# Reshaping a nanobody against an AlpA family phage regulatory protein

The target was an AlpA family phage regulatory protein from Janthinobacterium sp. FT14W, possibly a single domain of it, and the binder was a 120-residue nanobody (VHH).

Target sequence: MENKRMFKQKRHISTQTDYQSDELIFPQNETKKTTMPKHFQELIDAARENPNRGVLRAHPAAKKAGYAISTLWRDVKAGVFVKPIQISVRSVAWIEIEIDAILAAKTLMSRTNQKIDMKQFVELLSAPITHSDID

Starting design: QVQLQESGGGSVQAGGSLRLSCVASGSIDDNFFLDWYRQAPGKQRELVAGINILEFTNYGDFVKGRFTISRDNAKNTVYLQMDSLKPEDTAVYYCAAHDSDDDDIDNAYWGHGTQVTVSS

Here is the predicted structure of the unmutated complex.
């Protein structure tokens, strides 16, 4: 198994592991089942826990992903690449660690002959962050 | 080469409405954002509204919910619906197109502008 891993620069999560009320998160409309295989879920978790939230504009983001610029926008619209964030009134940019997670997932699929639902991967990767996650 | 053609300007009484249109043609692709700017005599050109290919919008502070930008990607057309117009909205309104990666207003493509005049 080949892992070209994004380093977790800060491995520490300030959240205690033995909090008594772990049901504080209750997004259960229809028993949401994550079918994401463990190694892919680990890529999501590593990216979401990483405090380095540097951004890339569209051309550098496309270059990093190995995309033509039109492919970048098409895949964002299709939900198989992460959406940019708005960084100013006139501009958007992509969080670099999220791009890295997508590339790692594609690498893992290719090297292990696994297939995953990339729309689901992107959705989990870019899911809203709660206030408890920020601290 | 990008070409922009505005339309829909004119004269209106305060409190009235106008709808501006801008058709983009030429070498425009998905990476271009489309914006409306305005310039009153003796003033600097200022952003009114912008919209990208994903229809994310932004507005200048003076808009305060009175204007709405929209786009039709199939027609490469952007619209500015202007409601509750005030005399201070009197200006030439310009359509602009810029590369997503280029924040420099001097590198944008510009239309010829359309006059909006709001009488009190």
């Amino acid at each position: 198994m080949e892992n070209k891993r994004m380093f977790k620069q800060k491995r520490h999560i300030s959240t205690q592991t033995d909090y008594q009320s772990d049901e504080l998160i209750f997004p259960q409309n229809e028993t949401k089942k994550t079918t994401m295989p463990k190694h892919f879920q680990e890529l999501i978790d590593a990216a979401r826990e990483n405090p380095n939230r540097g951004v890339l504009r569209a051309h550098p983001a496309a270059k990093k992903a190995g995309y033509a610029i039109s492919t970048l926008w098409r895949d964002v619209k299709a939900g198989v690449f992460v959406k940019p964030i708005q960084i100013s009134v006139r501009s958007v940019a992509w969080i670099e660690i999220e791009i890295d997670a997508i590339l790692a997932a594609k690498t893992l699929m290719s090297r292990t002959n696994q297939k995953i639902d990339m729309k689901q991967f992107v959705e989990l990767l870019s899911a809203p962050i709660t206030h408890s996650d920020i601290d | 080469q990008v070409q922009l053609q505005e339309s829909g300007g004119g004269s209106v009484q305060a409190g009235g409405s106008l709808r501006l249109s801008c058709v983009a043609s030429g070498s425009i692709d998905d990476n271009f954002f489309l914006d409306w700017y305005r310039q009153a005599p003796g003033k600097q050109r200022e952003l009114v509204a912008g919209i990208n290919i994903l229809e994310f919008t932004n507005y200048g502070d003076f808009v305060k919910g009175r204007f709405t930008i929209s786009r039709d990607n199939a027609k490469n057309t952007v619209y500015l619906q202007m409601d509750s117009l005030k005399p201070e909205d009197t200006a030439v309104y310009y359509c602009a197109a810029h590369d997503s990666d280029d924040d420099d207003i001097d590198n944008a493509y510009w239309g010829h502008g359309t006059q909006v005049t709001v009488s009190s």

All structures and binding effects described here were computed, not measured. Residues are numbered sequentially along each chain, without an antibody numbering scheme.

The starting nanobody used all three CDR loops. In CDR1 and CDR2, D30, N31, I53 and L54 gathered around W73 on a target helix, while F33 rested on the target's V92. Framework residues Y37 and L47 met a target loop at R90 and V89, respectively. In CDR3, H98 also engaged R90, and S100, D101 and D103 lay along the target's R57, A58 and H59.

Each design below was made from, and compared with, the best one so far, called the template.

## 1. Binder positions 57 and 103

Replacing T with W at position 57 and D with S at position 103 likely left complex formation unaffected. Binder position 57, in CDR2, had no steady contact with either side chain. S103 kept the backbone hydrogen bond to the target's R90 but lost the aspartate's salt bridge with the target's R57, suggesting that this charge pair was dispensable here. The starting design remained the template.

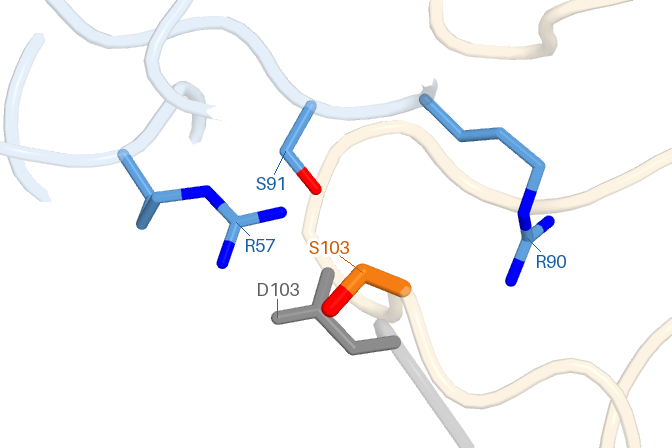
D to S at position 103 near target R57, R90 and S91, with the old side chain gray, the new one orange and target residues blue. Throughout, dashed lines are the polar contacts of just the one model drawn; the discussion ignores those that don't recur across predictions.

## 2. Binder position 98

Once H to R at position 98 was introduced, binding was expected to increase relative to the template. Like histidine, the arginine lay against the target's R90 and hydrogen-bonded to its backbone, although it lost the other hydrogen bond and brought two positive charges close together. Binder L47 also gained contact with R90. Arginines can stack their flat ends despite their charge, so better packing may have outweighed the repulsion. This design became the template.

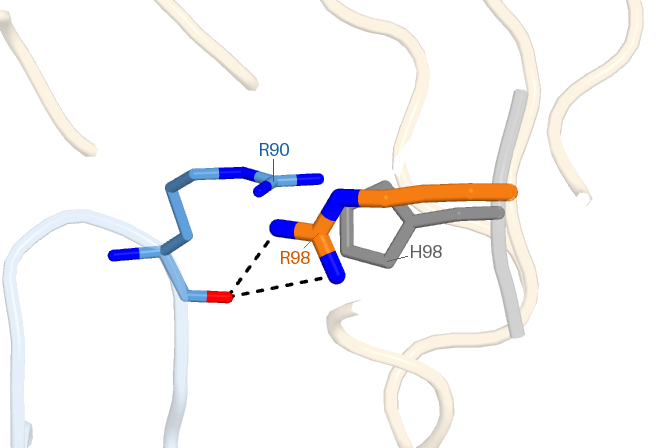
H to R at position 98, beside target R90.

## 3. Binder position 35

With D to A at position 35, the modelled complex seemed more loosely bound. This CDR1 aspartate had only grazed the target's R90, and alanine made no steady contact. The nanobody shifted, losing N31's packing on target I69, F33's on V92 and Y37's hydrogen bond to R90. Even a lightly touching side chain may thus have helped position its neighbours. The replacement was dropped.

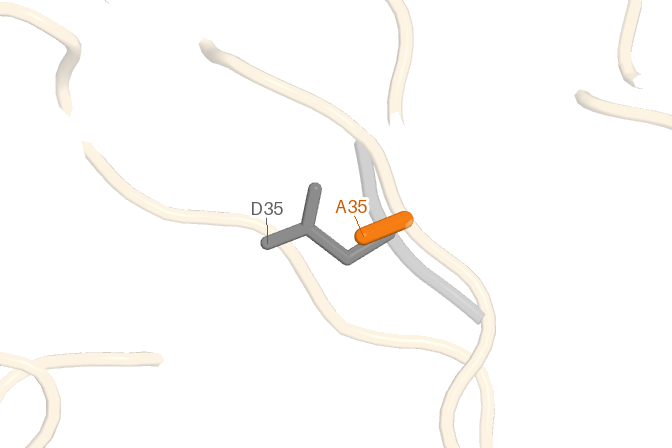
D to A at position 35, with the old binder laid onto the new pose and no target residue close enough to draw.

## 4. Binder positions 33 and 54

F to D at position 33, together with L to W at position 54, did essentially nothing to predicted binding. Position 33 traded packing on the target's V92 for a salt bridge with R90. W54 kept leucine's contact with target W73 but reached V92 and W94 instead of V76 and K77.

The binder settled differently: its N52 and N58 formed hydrogen bonds with R90, while D30 and N31 let go of W73, and Y37 lost its bond to R90. Gains and losses apparently balanced, and the template stayed.

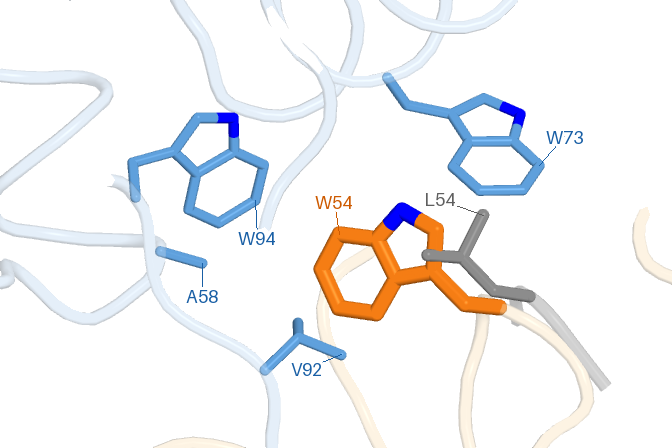
L to W at position 54 with target A58, W73, V92 and W94, the old binder laid onto the new pose.

## 5. Binder position 30

The mutant with D to A at position 30 was predicted to bind just as the template did. Alanine sat against the target's W73 as aspartate had, which suggests that this CDR1 contact did not need the carboxylate. The template kept D30.

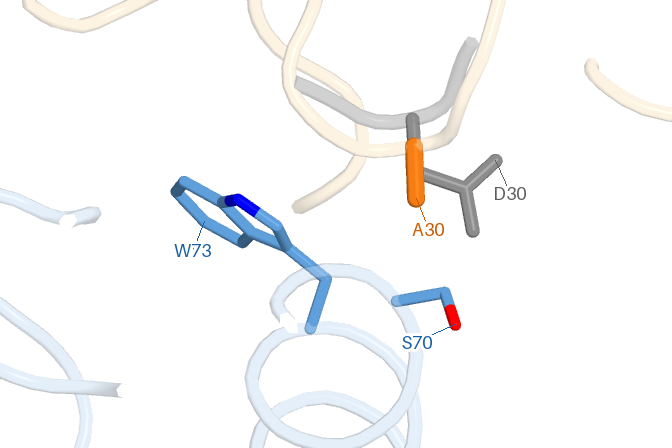
D to A at position 30, near target S70 and W73.

## 6. Binder position 59

Y to H at position 59 likely made no difference to complex formation. Both rings, at this CDR2 position, merely brushed the target's V89, so there was probably little to gain or lose. The template was unchanged.

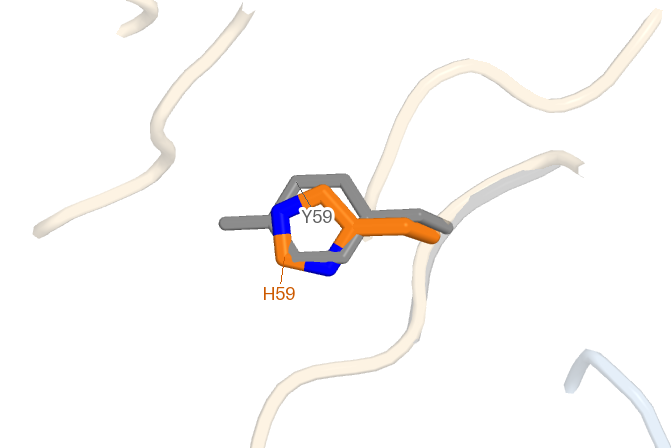
Y to H at binder position 59, with no target residue near enough to show.

## 7. Binder position 35

With D to Y at position 35 in place, binding was expected to stay level with the template. Tyrosine packed against the target's R90, which aspartate had scarcely reached. However, binder Y37 and L47 lost their contacts with R90, N58 lost its hydrogen bond to the target's V89 backbone, and R98 came near the like-charged target R57. Unlike alanine, the ring offered a new contact that may have offset the losses. It was not carried forward.

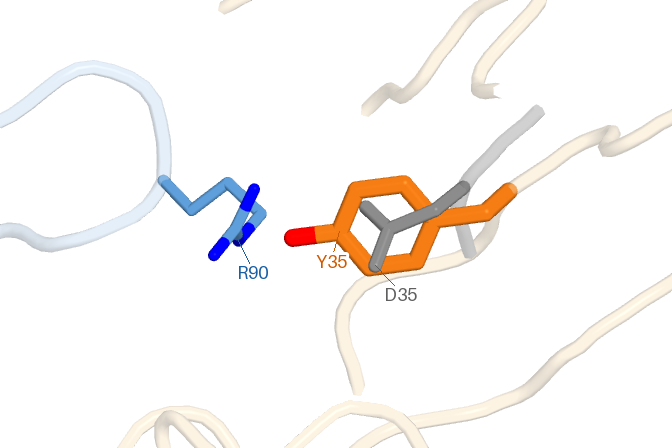
D to Y at position 35, beside target R90.

## 8. Binder position 98

With R to D at position 98, the complex seemed less tightly bound in the prediction. Arginine had supplied packing on the target's R90 and a hydrogen bond to its backbone; the variant could not be placed with confidence, so its contacts were unknown. An acid might look like the natural partner for R90, but the results with histidine, arginine and aspartate suggest that reach and packing surface mattered more than opposite charge. R98 stayed.

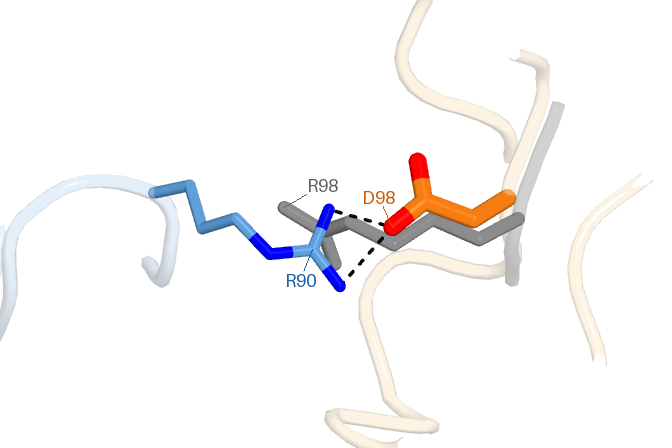
R to D at position 98, with target R90.

## 9. Binder position 59

The computed effect of Y to I at position 59 was essentially nil. Isoleucine gave up the faint contact with the target's V89 and made no other. As with histidine, this pointed to a tolerant position at the edge of the interface. The template kept tyrosine.

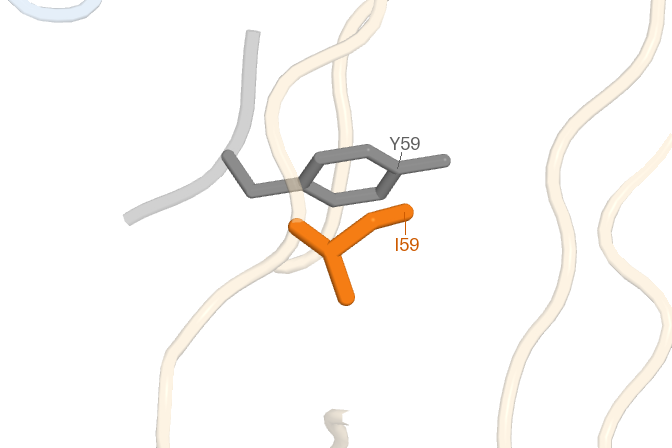
Y to I at binder position 59, with no target residue within drawing range.

## 10. Binder position 101

The mutant with D to K at position 101 was expected to bind far less avidly than the template. This CDR3 aspartate had nestled against the target's R57, A58 and H59, hydrogen-bonding to the backbone of the last two. No reliable binding arrangement emerged for the variant. A short carboxylate is well suited to accepting hydrogen bonds from backbone NH groups, a role that a long, positive lysine presumably could not fill. D101 was retained.

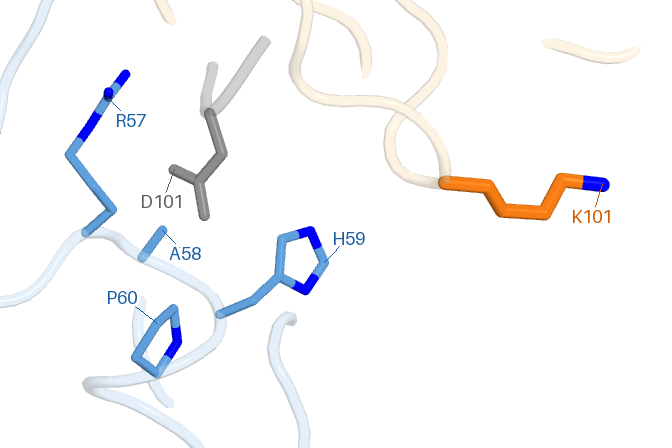
D to K at position 101, with the variant laid onto the earlier design's pose near target R57, A58, H59 and P60.

## 11. Binder position 101

D to Y at position 101 likely disfavored complex formation strongly. Again, the model could not confidently position the binder. Tyrosine is uncharged, so lysine's positive charge could not be the whole explanation. Both replacements removed the carboxylate and added bulk, and either change could have spoiled the fit against the target's A58 and H59. The template stood.

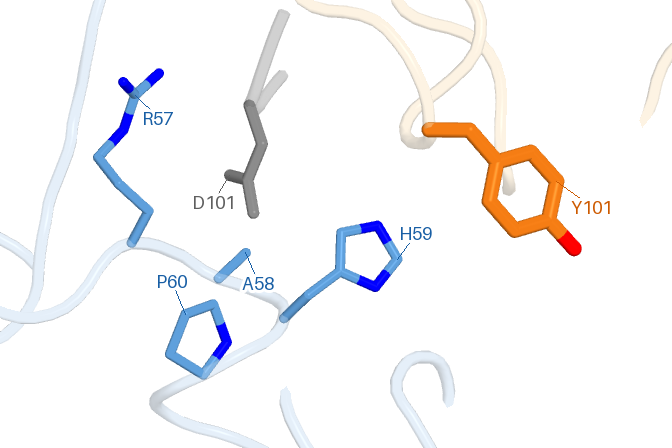
D to Y at position 101, with the variant superposed on the earlier design's pose beside target R57, A58, H59 and P60.

## 12. Binder positions 35 and 59

Once D to T at position 35 and Y to S at position 59 were combined, binding was expected to decrease. Neither new residue held a steady contact, where the old ones had skimmed the target's R90 and V89. Binder F33, L47 and L54 also lost their packing on target V92, R90 and V76, respectively. The earlier alanine result made position 35 the likelier cause, but neither replacement was tested alone. Both were discarded.

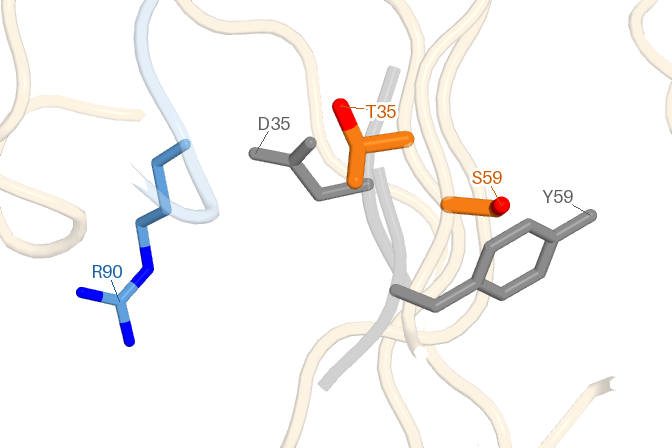
D to T at position 35 and Y to S at position 59, with target R90.

## 13. Binder positions 53 and 56

With I to P at position 53 and F to I at position 56, the modelled complex seemed more tightly bound. In the template, I53 no longer touched the target steadily, whereas proline packed on the target's W73. I56 gave up phenylalanine's contacts with target K83 and P84. Elsewhere, binder D99 gained contact with target H59, D30 lost its packing on W73, and N31 and N58 lost hydrogen bonds to W73 and V89.

Proline stiffens loops and stacks well on aromatic rings, which may have helped CDR2, but the two replacements could not be credited separately. Both entered the template.

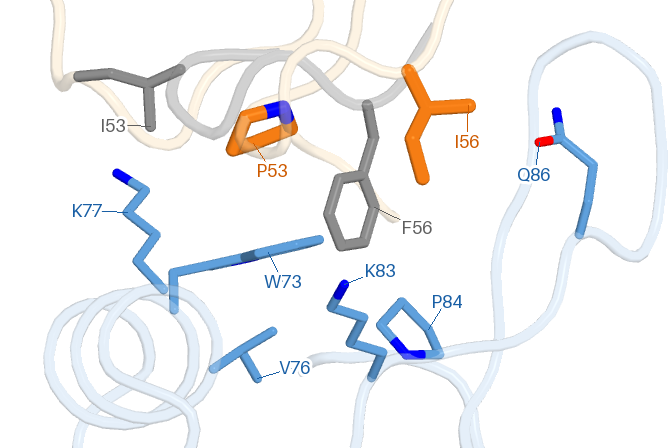
I to P at position 53 and F to I at position 56, with target W73, V76, K77, K83, P84 and Q86.

## 14. Binder position 54

The predicted effect of L to A at position 54 was to improve binding. Despite its size, alanine kept leucine's contacts with the target's W73, V76 and K77. In CDR1, N31 gained hydrogen bonds to target H59 and W73, and D30 reached S70. Meanwhile, N31 and F33 stopped packing on W73, and D35 lost a salt bridge it had formed with R90. The smaller side chain may have let the loops settle more comfortably against the helix. This design became the template.

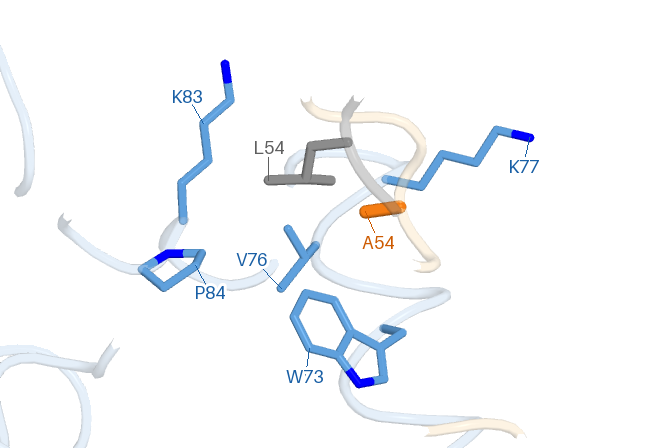
L to A at position 54, with target W73, V76, K77, K83 and P84.

## 15. Binder positions 33 and 100

The mutant with F to L at position 33 and S to D at position 100 was predicted to bind much less avidly than the template. Leucine lost phenylalanine's contact with the target's V92. D100 kept the backbone hydrogen bond to target R57 and added contact with A58, but the binder moved: N31 lost its bonds to H59 and W73, and D101 came away from R57. Either replacement could have caused the disturbance, and neither was kept.

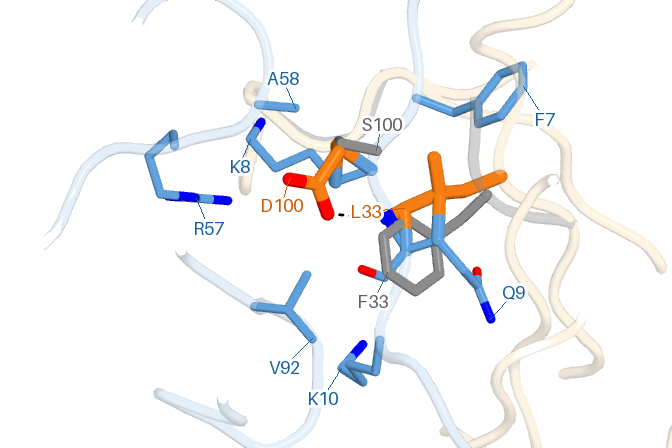
F to L at position 33 and S to D at position 100, with the old binder laid onto the new pose and target residues including R57, A58 and V92.

## 16. Binder position 52

N to T at position 52 likely left complex formation much as it was. Threonine, another small polar residue, took over asparagine's CDR2 contact with the target's W73. Binder F33, I56 and D99 picked up contacts with target W73, P84 and H59, respectively, yet these brought no clear predicted gain. The template kept N52.

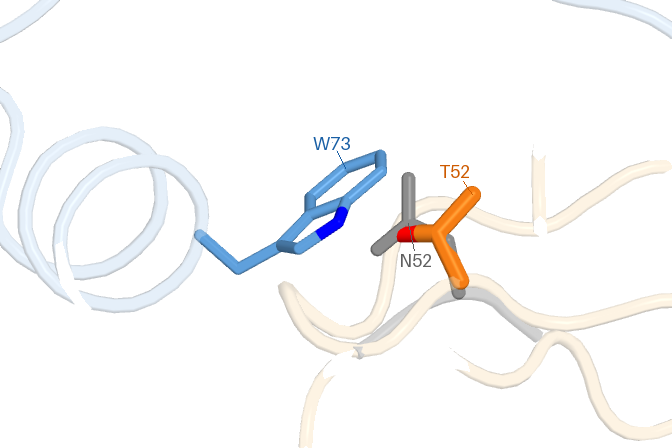
N to T at position 52, beside target W73.

## 17. Binder position 102

With D to F at position 102 introduced, binding was expected to fall sharply relative to the template. Both side chains made only glancing contact with the target's R57, although the neighbouring D101 lost its packing on that residue. The contacts did not explain so large an effect; altered CDR3 shape or the loss of negative charge near a basic surface were possibilities. The replacement was dropped.

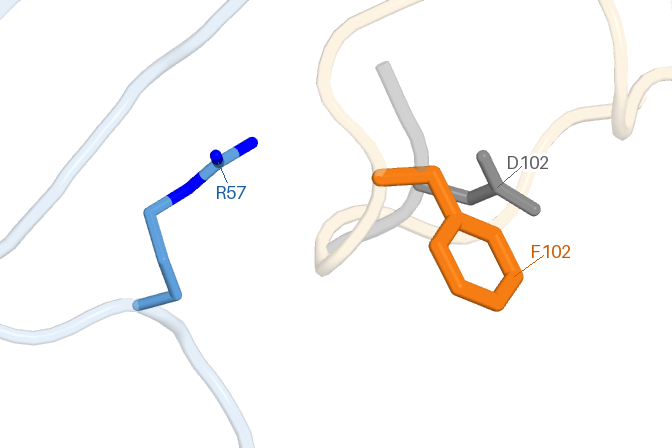
D to F at position 102, near target R57.

## The resulting design

The best design was design 14, carrying H to R at position 98, I to P at 53, F to I at 56 and L to A at 54. Its predicted binding was far better than that of the start, although the modelled interface was only moderately confident.

Final design: QVQLQESGGGSVQAGGSLRLSCVASGSIDDNFFLDWYRQAPGKQRELVAGINPAEITNYGDFVKGRFTISRDNAKNTVYLQMDSLKPEDTAVYYCAARDSDDDDIDNAYWGHGTQVTVSS

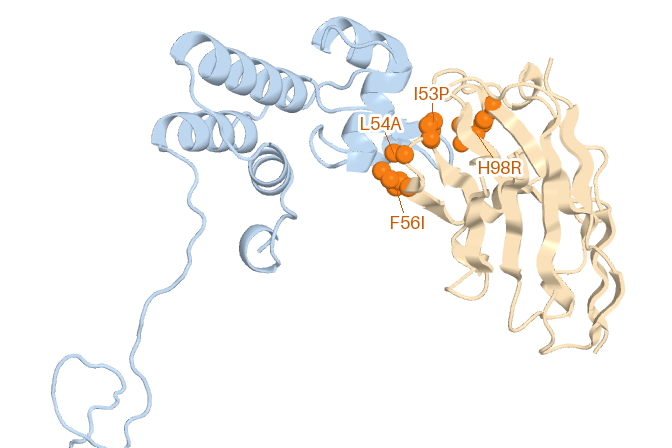
The whole final complex, with the target pale blue, the binder pale orange and side chains that differ from the start as orange spheres.

## What the predictions favor against this target

At the target's R57, A58 and H59, the predictions favor a short acidic residue at binder position 101, hydrogen-bonded to the backbone. They also favor keeping D102 beside it, whereas D103's salt bridge appeared optional.

At the target's R90, they favor a long side chain at position 98 that can pack and reach the backbone, with arginine the best of those tried. Framework Y37 added a hydrogen bond, and nearby position 35 accepted aspartate or tyrosine.

Around the target's W73, V76 and K77, they favor a compact CDR2 surface: alanine at 54, and proline at 53 paired with isoleucine at 56. Binder N31 supported this patch through hydrogen bonds to target H59 and W73, E55 formed a salt bridge with K77, and F33 covered V92. Binder positions 30, 52 and 59 tolerated the single replacements tried.

The predictions argue against lysine or tyrosine at 101, phenylalanine at 102, aspartate at 98, alanine and possibly threonine at 35, and leucine at 33 combined with aspartate at 100. Although the site is rich in basic residues, they favor a well-fitting side chain over simply adding opposite charge.